The target was the methyltransferase FkbM domain-containing protein from Rhodobacterales.

Target sequence: MPGADGARAVKNTDESHPANEFGRYCVPPGPEAHPAALSVIPGRVREPETLRFMRARAGDGDIIHAGTFLGDFLPALSFAMAQGRRVRVFEPNPGSFNAARRAVALNGLGNVTLTKAALSNREGSLLFRTRDGEGHSPGGLSRVTEDPGEVQAVMPDVVAPLSRWVTILRFDVEGHEKPALRGAYHRIHRWKPTLILGYLGQQQWIRRSFRGLGYRNVGKLHGIHVYACEDLEL

Starting minibinder sequence: ELSFFEILDRILDIFANDEDLLAAYLELWGPFMERFGIDDDDSEDDSDEWSAEKTAEMQAILEEMERLKAEKDGQ

Here is the predicted structure of the unmutated complex.
Amino acid sequence: MPGADGARAVKNTDESHPANEFGRYCVPPGPEAHPAALSVIPGRVREPETLRFMRARAGDGDIIHAGTFLGDFLPALSFAMAQGRRVRVFEPNPGSFNAARRAVALNGLGNVTLTKAALSNREGSLLFRTRDGEGHSPGGLSRVTEDPGEVQAVMPDVVAPLSRWVTILRFDVEGHEKPALRGAYHRIHRWKPTLILGYLGQQQWIRRSFRGLGYRNVGKLHGIHVYACEDLEL
Amino acid sequence: ELSFFEILDRILDIFANDEDLLAAYLELWGPFMERFGIDDDDSEDDSDEWSAEKTAEMQAILEEMERLKAEKDGQ
């Protein structure tokens, strides 16, 4: 609909690059229910306490971040990284990936590596499903009413040399956190990064999967559990 | 006698940044994960230590990685 924005308040228009205190963003077209879009359109920061913590905790290591949607965390993280350190970012949805790529370009984020893939416990193709095939969107999959189709997967253990120090894994992948953590097993064992996980509040699973490393729940940020091998103040 | 973590550290040092050795290792690690189900939510084992069976299997993987490394270094 070119020019649908005529003289009306659509002007907007080129206000399609909303900004907050950290940078400017592109909101992907279509349904805009995702919390990141709802935050950046009015100029707010999503999860400001999570970003404050991550910016302080990154130290001299890399960050691995999955589920970035439009890239709303990326300027804040990029600007806090120590010299030579990178934010390695993964987003399998094509529209979200393109929005995040535009955010990287708009803000000049030279230390961000963005890959169109899901993090998982294997390499290759994944097929996402919903439970509502033709049966509609009941139960626990009501948030996902359409299959995103086949996506590429990579293991966090192979996205960079294991000699690269990683201090934070921030995964927000709507229930795919366990496979992503399994694929990071060796990187987690070597560097014991802080884990910030959108859906995984199961301390027993963390302890059993990475037993002997000393992971424990150190608190919550915006209702999201944080795990570390040392005491931390959030 | 090496603990599971000491074995794992040695394996990580063997493949370091070598893509071929990493690929070979992952071919061994995949079946290990399938057999032992490290992330089995129904597990009743709450100890902080790995079982002797899992440790012995990782020791076998370490020995194979040592063999592959020696073969590659001999070329």
């Amino acid at each position: 609909m070119p020019g649908a924005d005529g003289a009306r308040a659509v002007k907007n228009t080129d206000e399609s690059h909303p900004a907050n205190e950290f940078g400017r963003y592109c909101v992907p077209p279509g349904p805009e229910a995702h919390p990141a879009a709802l935050s950046v359109i009015p100029g707010r920061v999503r999860e400001p306490e999570t970003l404050r913590f991550m910016r302080a905790r990154a130290g001299d290591g890399d960050i691995i971040h999955a589920g970035t949607f439009l890239g709303d965390f990326l300027p804040a993280l990029s600007f806090a990284m120590a010299q030579g350190r990178r934010v390695r970012v993964f987003e399998p949805n094509p529209g979200s990936f393109n929005a995040a790529r535009r955010a990287v370009a708009l803000n000049g984020l030279g230390n961000v590596t963005l890959t169109k893939a899901a993090l998982s416990n294997r390499e290759g193709s994944l097929l996402f499903r919903t439970r509502d095939g033709e049966g509609h969107s009941p139960g626990g999959l009501s948030r996902v009413t359409e299959d995103p189709g086949e996506v590429q997967a990579v293991m966090p253990d192979v996205v960079a040399p294991l000699s690269r120090w990683v201090t934070i894994l921030r995964f927000d992948v709507e229930g795919h956190e366990k496979p992503a953590l399994r694929g990071a097993y060796h990187r987690i064992h070597r560097w014991k990064p802080t884990l910030i996980l959108g859906y995984l509040g199961q301390q027993q699973w963390i302890r059993r999967s990475f037993r002997g490393l000393g992971y424990r729940n150190v608190g919550k940020l915006h209702g999201i559990h944080v795990y570390a091998c040392e005491d931390l103040e959030l | 006698e090496l603990s599971f973590f000491e074995i794992l550290d040695r394996i990580l040092d063997i493949f370091a940044n070598d893509e071929d050795l990493l690929a070979a290792y992952l071919e061994l690690w995949g079946p290990f994960m399938e057999r032992f189900g490290i992330d089995d939510d129904d597990s009743e084992d709450d100890s902080d230590e790995w079982s002797a069976e899992k440790t012995a299997e990782m020791q076998a993987i370490l020995e194979e990685m040592e063999r592959l490394k020696a073969e590659k270094d001999g070329q």

All structures and changes in binding described here were predicted by computer, and none was measured in the laboratory.

Following N17F, the target was predicted to be bound less well than by the starting design, which remained the incumbent. Asn17, in a binder loop, had only grazed the target's Pro161 and Ser163. The mutant could not be placed reliably on the target, and those faint contacts did little to explain why.

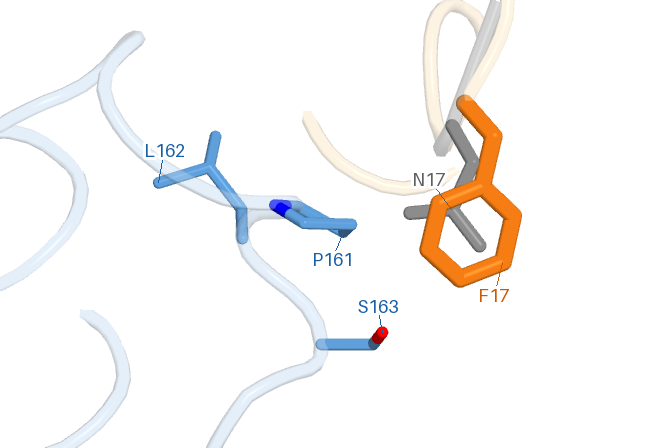
N17F beside target Pro161, Leu162 and Ser163, with the old side chain in gray, the new one in orange and target residues in blue. These views use one predicted model apiece and draw its polar contacts as dashes; the text goes by what most predictions agree on, which may be fewer bonds.

The loop mutation S47D was expected to weaken binding. Ser47 had been linked to the target's Arg211 by a backbone hydrogen bond. An aspartate near an arginine might seem attractive, but no dependable arrangement of the complex emerged, perhaps because the loop's shape mattered more here than added charge.

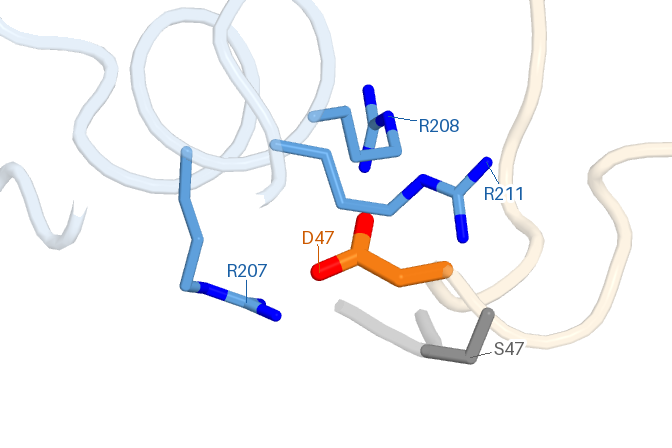
S47D with target Arg207, Arg208 and Arg211.

In silico, the affinity of the Y25F mutant declined relative to the incumbent. Tyr25, on the binder's second helix, had both rested against the target's His186 and hydrogen-bonded to it. Phenylalanine retained the ring without the hydroxyl, suggesting that the hydrogen bond mattered, although the mutant's position on the target was uncertain.

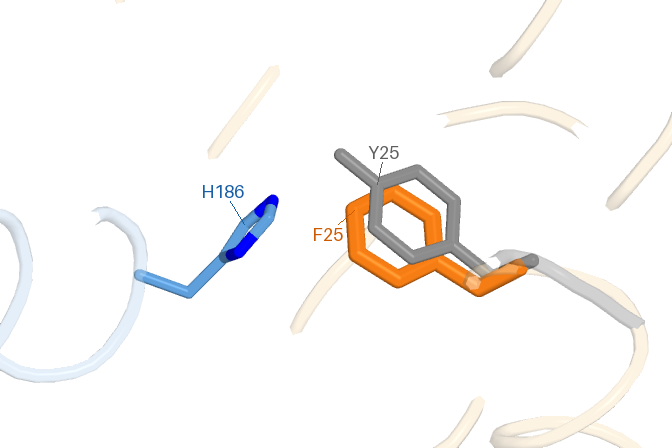
Y25F with target His186, the mutant superimposed on the earlier design's pose.

The L8H mutant was modelled as a weaker binder than the incumbent. Leu8, on the first helix, had nestled against the target's Tyr185, His186 and His189. A rigid, polar imidazole may have fitted poorly among these rings, but there was no trustworthy complex in which to check.

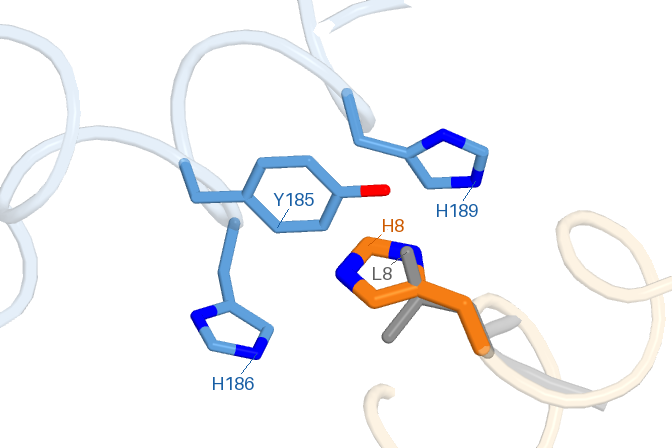
L8H with target Tyr185, His186 and His189, the mutant superimposed on the earlier design's pose.

Against the target, the L26Y mutant was predicted to perform on par with the incumbent, and it was not retained. Leu26, on the second helix, had leaned on the target's Met155. Tyrosine kept that contact, reached the target's Asp157, Val158 and His186, and hydrogen-bonded to Asp157 and His186. The cost of stripping water from these polar groups may have offset the new bonds.

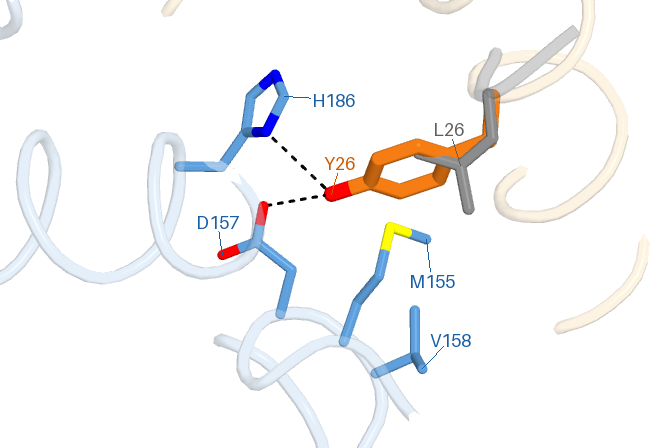
L26Y with target Met155, Asp157, Val158 and His186.

With D46Y, the computed hold on the target was poorer than the incumbent's. Asp46, in the binder's long acidic loop, had formed a salt bridge with the target's Arg207. Neutral tyrosine could not supply that charge, a plausible reason for the decline, though the mutant had no well-defined binding mode to inspect.

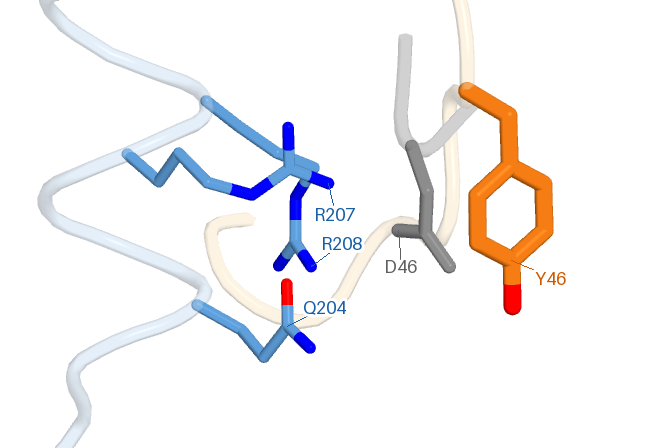
D46Y with target Gln204, Arg207 and Arg208, the mutant superimposed on the earlier design's pose.

The expectation for L22M was that it left binding essentially unchanged. Leu22, on the second helix, had touched the target's Val158, and methionine extended this nonpolar contact to Leu162. Elsewhere, binder Asp45 lost its salt bridge with target Arg211. The two changes may have cancelled, and leucine stayed.

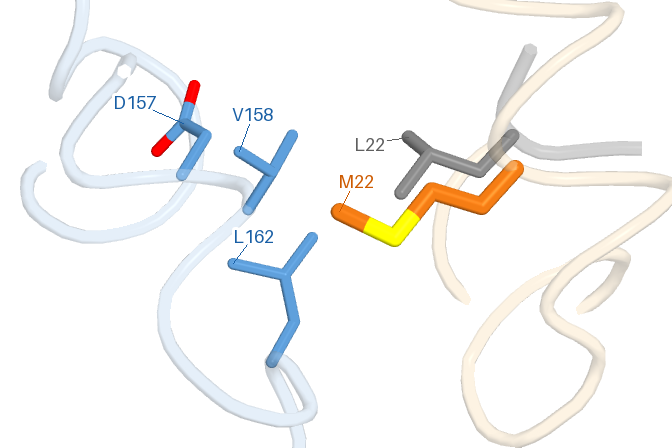
L22M with target Asp157, Val158 and Leu162.

The calculated affinity of the L12F mutant was level with that of the incumbent. On the first helix, Leu12 had lain against the target's His186, whereas phenylalanine lay against its Leu162 and Arg190. Binder Asp9 and Asp40 gained salt bridges with target Arg190 and Arg211, respectively, while binder Leu8 and Leu26 parted from target His186 and Met155. The ring seemed to trade one set of contacts for another, and it was not carried forward.

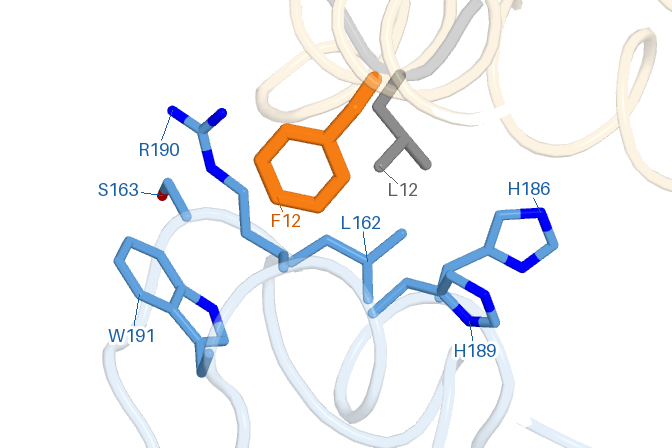
L12F with target Leu162, Ser163, His186, His189, Arg190 and Trp191.

The M33E mutant was predicted to be a stronger binder than the incumbent, and it took over that role. Met33, on the second helix, had made no lasting contact with the target. Glutamate settled against the target's Arg182 and formed a salt bridge with it. Pairing an otherwise idle position with a positive charge apparently outweighed the losses, as binder Leu26 left target Met155 and binder Asp45 gave up both its salt bridge and its backbone hydrogen bond with target Arg211.

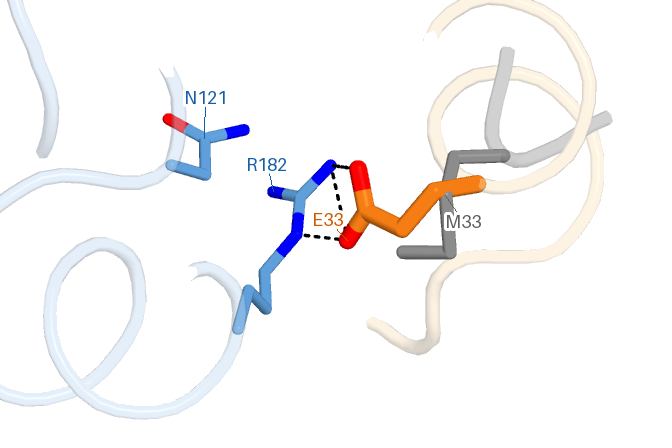
M33E with target Asn121 and Arg182.

In the modelled complex, the D39F mutant performed far better than the incumbent and replaced it. Asp39, in the long loop, had paired with the target's Arg182 in the starting design, but in the design carrying Glu33 it merely brushed the target's Trp205. Phenylalanine fitted against target Arg182, Tyr185, Trp205, Ser209 and Phe210, with a backbone hydrogen bond to Trp205. This largely aromatic pocket probably suited a nonpolar ring much better than a carboxylate.

The effects reached other parts of the binder. Leu12 gained contact with target His189 and Arg190, and Asp13 formed a salt bridge with that arginine, although Trp50 drew away from target Tyr185.

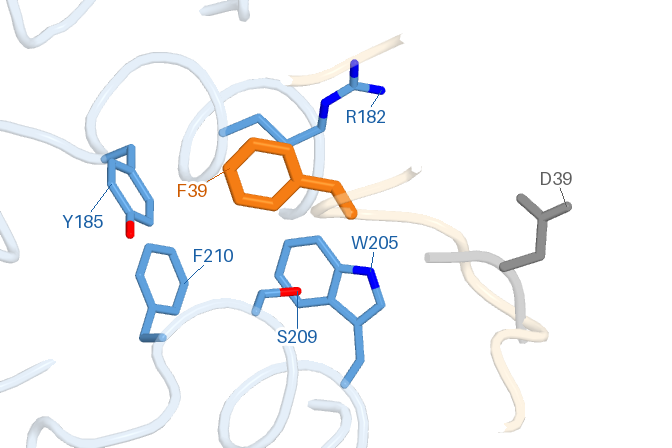
D39F with target Arg182, Tyr185, Trp205, Ser209 and Phe210, the old binder superimposed on the new pose.

After E1G, the target was expected to be bound about as well as by the incumbent. Neither glutamate nor glycine at the binder's amino terminus engaged the target consistently, so there was presumably little to gain or lose. Glu1 was kept.

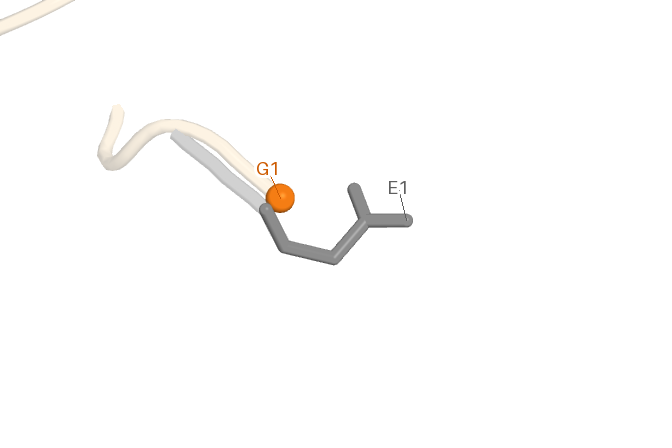
E1G, with no target residue near enough to be drawn.

F39L was predicted to weaken binding greatly. Leucine still touched the target's Arg182, Tyr185 and Ser209 and made a backbone hydrogen bond to Arg182, but it lacked phenylalanine's contacts with Trp205 and Phe210. Binder Glu33 lost its salt bridge with target Arg182, and binder Leu12 and Leu26 separated from target His189 and Met155. New contacts from binder Ala16 to target Ser163 and from binder Asp41 to target Trp205 did not compensate. Hydrophobicity alone seemed insufficient for a pocket that could accommodate a broad, flat ring.

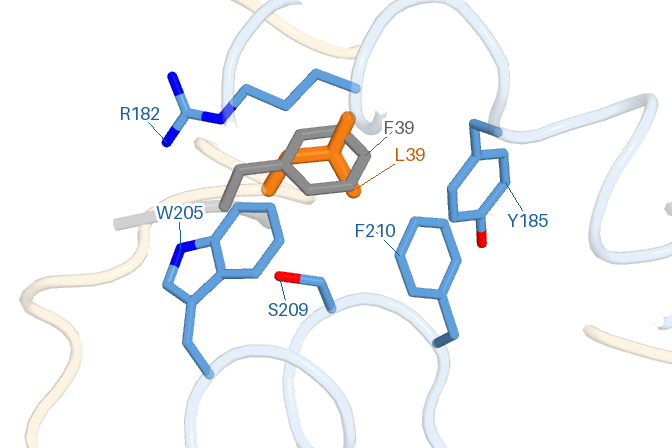
F39L with target Arg182, Tyr185, Trp205, Ser209 and Phe210.

In silico, the affinity of the F39Y mutant fell far below the incumbent's. Tyrosine preserved most of phenylalanine's contacts, but it missed the target's Phe210 and hydrogen-bonded to the backbone of target Arg182. As with leucine, binder Glu33 lost its salt bridge to that arginine and binder Leu12 left target His189. The backbone hydrogen bond between binder Asp41 and target Arg208 also disappeared. Accommodating the hydroxyl may have shifted the ring and its neighbors, and Phe39 remained in place.

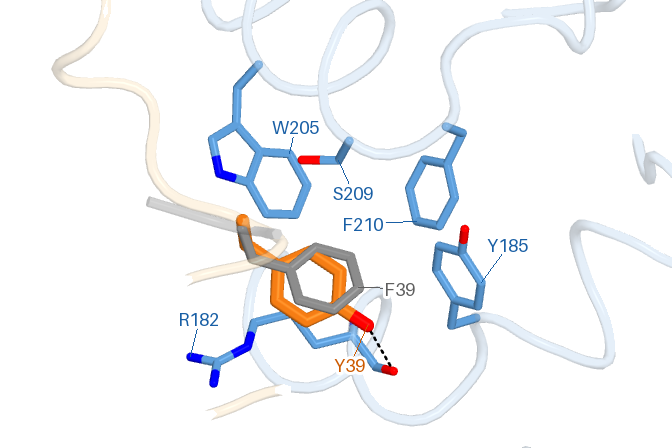
F39Y with target Arg182, Tyr185, Trp205, Ser209 and Phe210.

The F5N mutant was computed to be a stronger binder and became the incumbent. Phe5, on the first helix, had spread across the target's His189, Arg211 and Gly212. Asparagine stayed against His189 and added a hydrogen bond to the backbone of Arg211, suggesting that a small amide suited this stretch of main chain better than a bulky ring. Binder Leu8 also gained contact with target His186. The predicted gain came even though binder Ala16 lost a main-chain hydrogen bond with target Leu162, and binder Leu26 and Phe39 lost touch with target Met155 and Phe210.

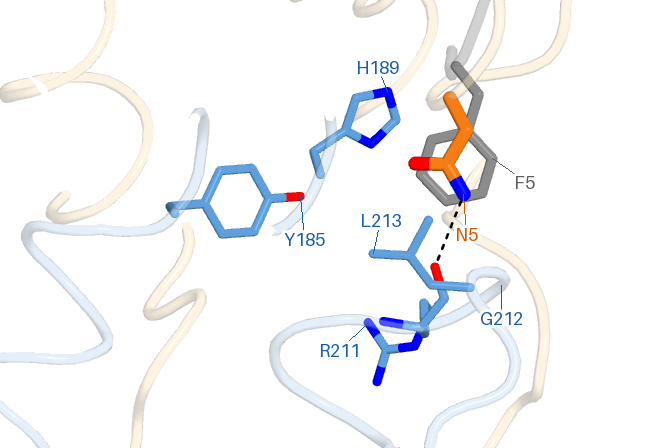
F5N with target Tyr185, His189, Arg211, Gly212 and Leu213.

Against the target, the mutant combining N17R, L26V and D41W was predicted to perform far worse than the incumbent, and it was set aside. Asn17 had hydrogen-bonded to target Ser163, whereas arginine found no stable partner. Leu26 had only skimmed target Val158 and His186, and valine made no persistent contact. Asp41, in the long loop, had supplied a salt bridge to target Lys178 and a backbone hydrogen bond to target Arg208, which tryptophan scarcely reached.

Binder Asp40 and Ser43 also lost their contacts with Arg208, although binder Asp46 gained a salt bridge to it, and binder Leu8 left target His186. The loss of polar anchors was a plausible cause, but it was impossible to apportion blame among the three mutations.

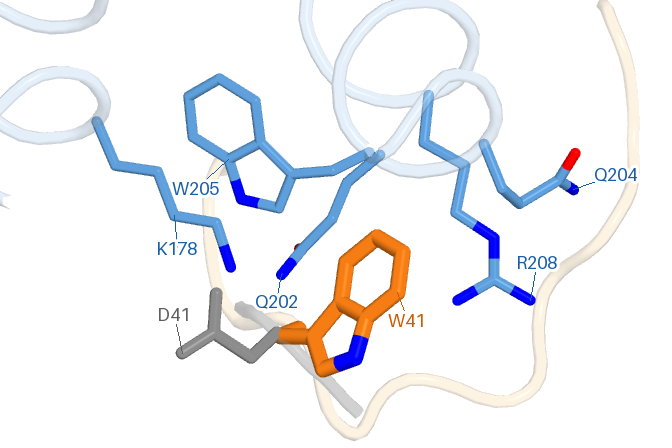
D41W with target Lys178, Gln202, Gln204, Trp205 and Arg208.

Following L8T, F15V and E19Q together, the target was predicted to be bound better than by the incumbent, and all three mutations were kept. On the first helix, Leu8 had contacted target Tyr185, His186 and His189, of which threonine retained only His189. Phe15 had rested on target Leu162, which valine only grazed. On the second helix, Glu19 had lacked a regular partner, and glutamine just reached target Pro161.

The gains lay nearby, where binder Ala16 settled against target Leu162 and shared a main-chain hydrogen bond with it, and binder Asn5 added a backbone hydrogen bond to target His189. Smaller side chains may have let the first helix sit closer, but no single mutation could be credited.

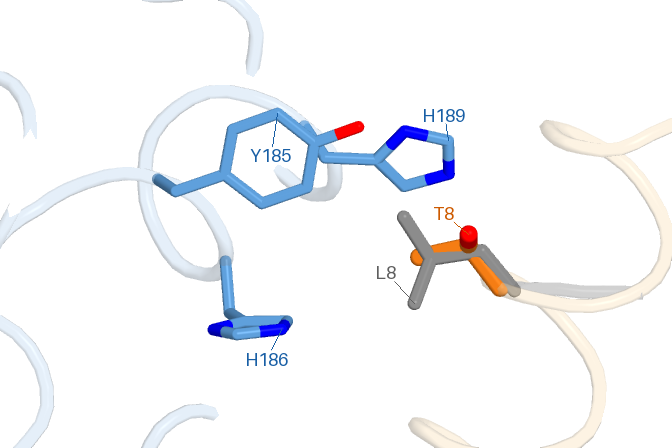
L8T with target Tyr185, His186 and His189.

That mutant was the best design overall. It carried F5N, L8T, F15V, E19Q, M33E and D39F, its interface was modelled with confidence, and it was predicted to bind far better than the starting design.

Final sequence: ELSFNEITDRILDIVANDQDLLAAYLELWGPFEERFGIFDDDSEDDSDEWSAEKTAEMQAILEEMERLKAEKDGQ

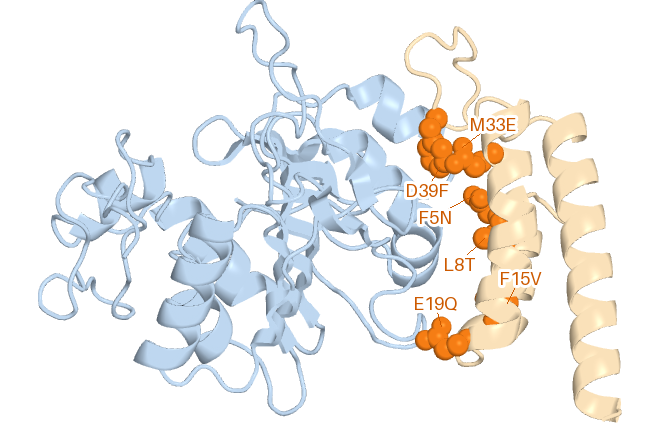
The whole final complex, with the target in pale blue, the binder in pale orange and the side chains that differ from the start as orange spheres.

Above all, the predictions favored phenylalanine at binder position 39, set among the target's Arg182, Tyr185, Trp205 and Ser209, with glutamate at position 33 pairing with Arg182. They also favored an acidic loop facing the target's basic residues: in the best design, binder Asp41 paired with Lys178, Asp45 with Arg211, and Asp46 and Asp48 with Arg207. Along the binder's helices, Leu12, Tyr25 and Trp29 covered the surface around target His186, Asp13 paired with target Arg190, and the small amides of Asn5 and Asn17 hydrogen-bonded to the target's Arg211 backbone and Ser163. Binder Thr8, Val15 and Gln19 were supported only as a group.

The predictions argued against aspartate, leucine or tyrosine at binder position 39, against removing the hydroxyl of Tyr25, and against histidine at 8, phenylalanine at 17, tyrosine at 46 or aspartate at 47. The combination of Arg17, Val26 and Trp41 was strongly disfavored. Longer or bulkier side chains at binder positions 12, 22 and 26 reached new parts of the target but brought no predicted advantage.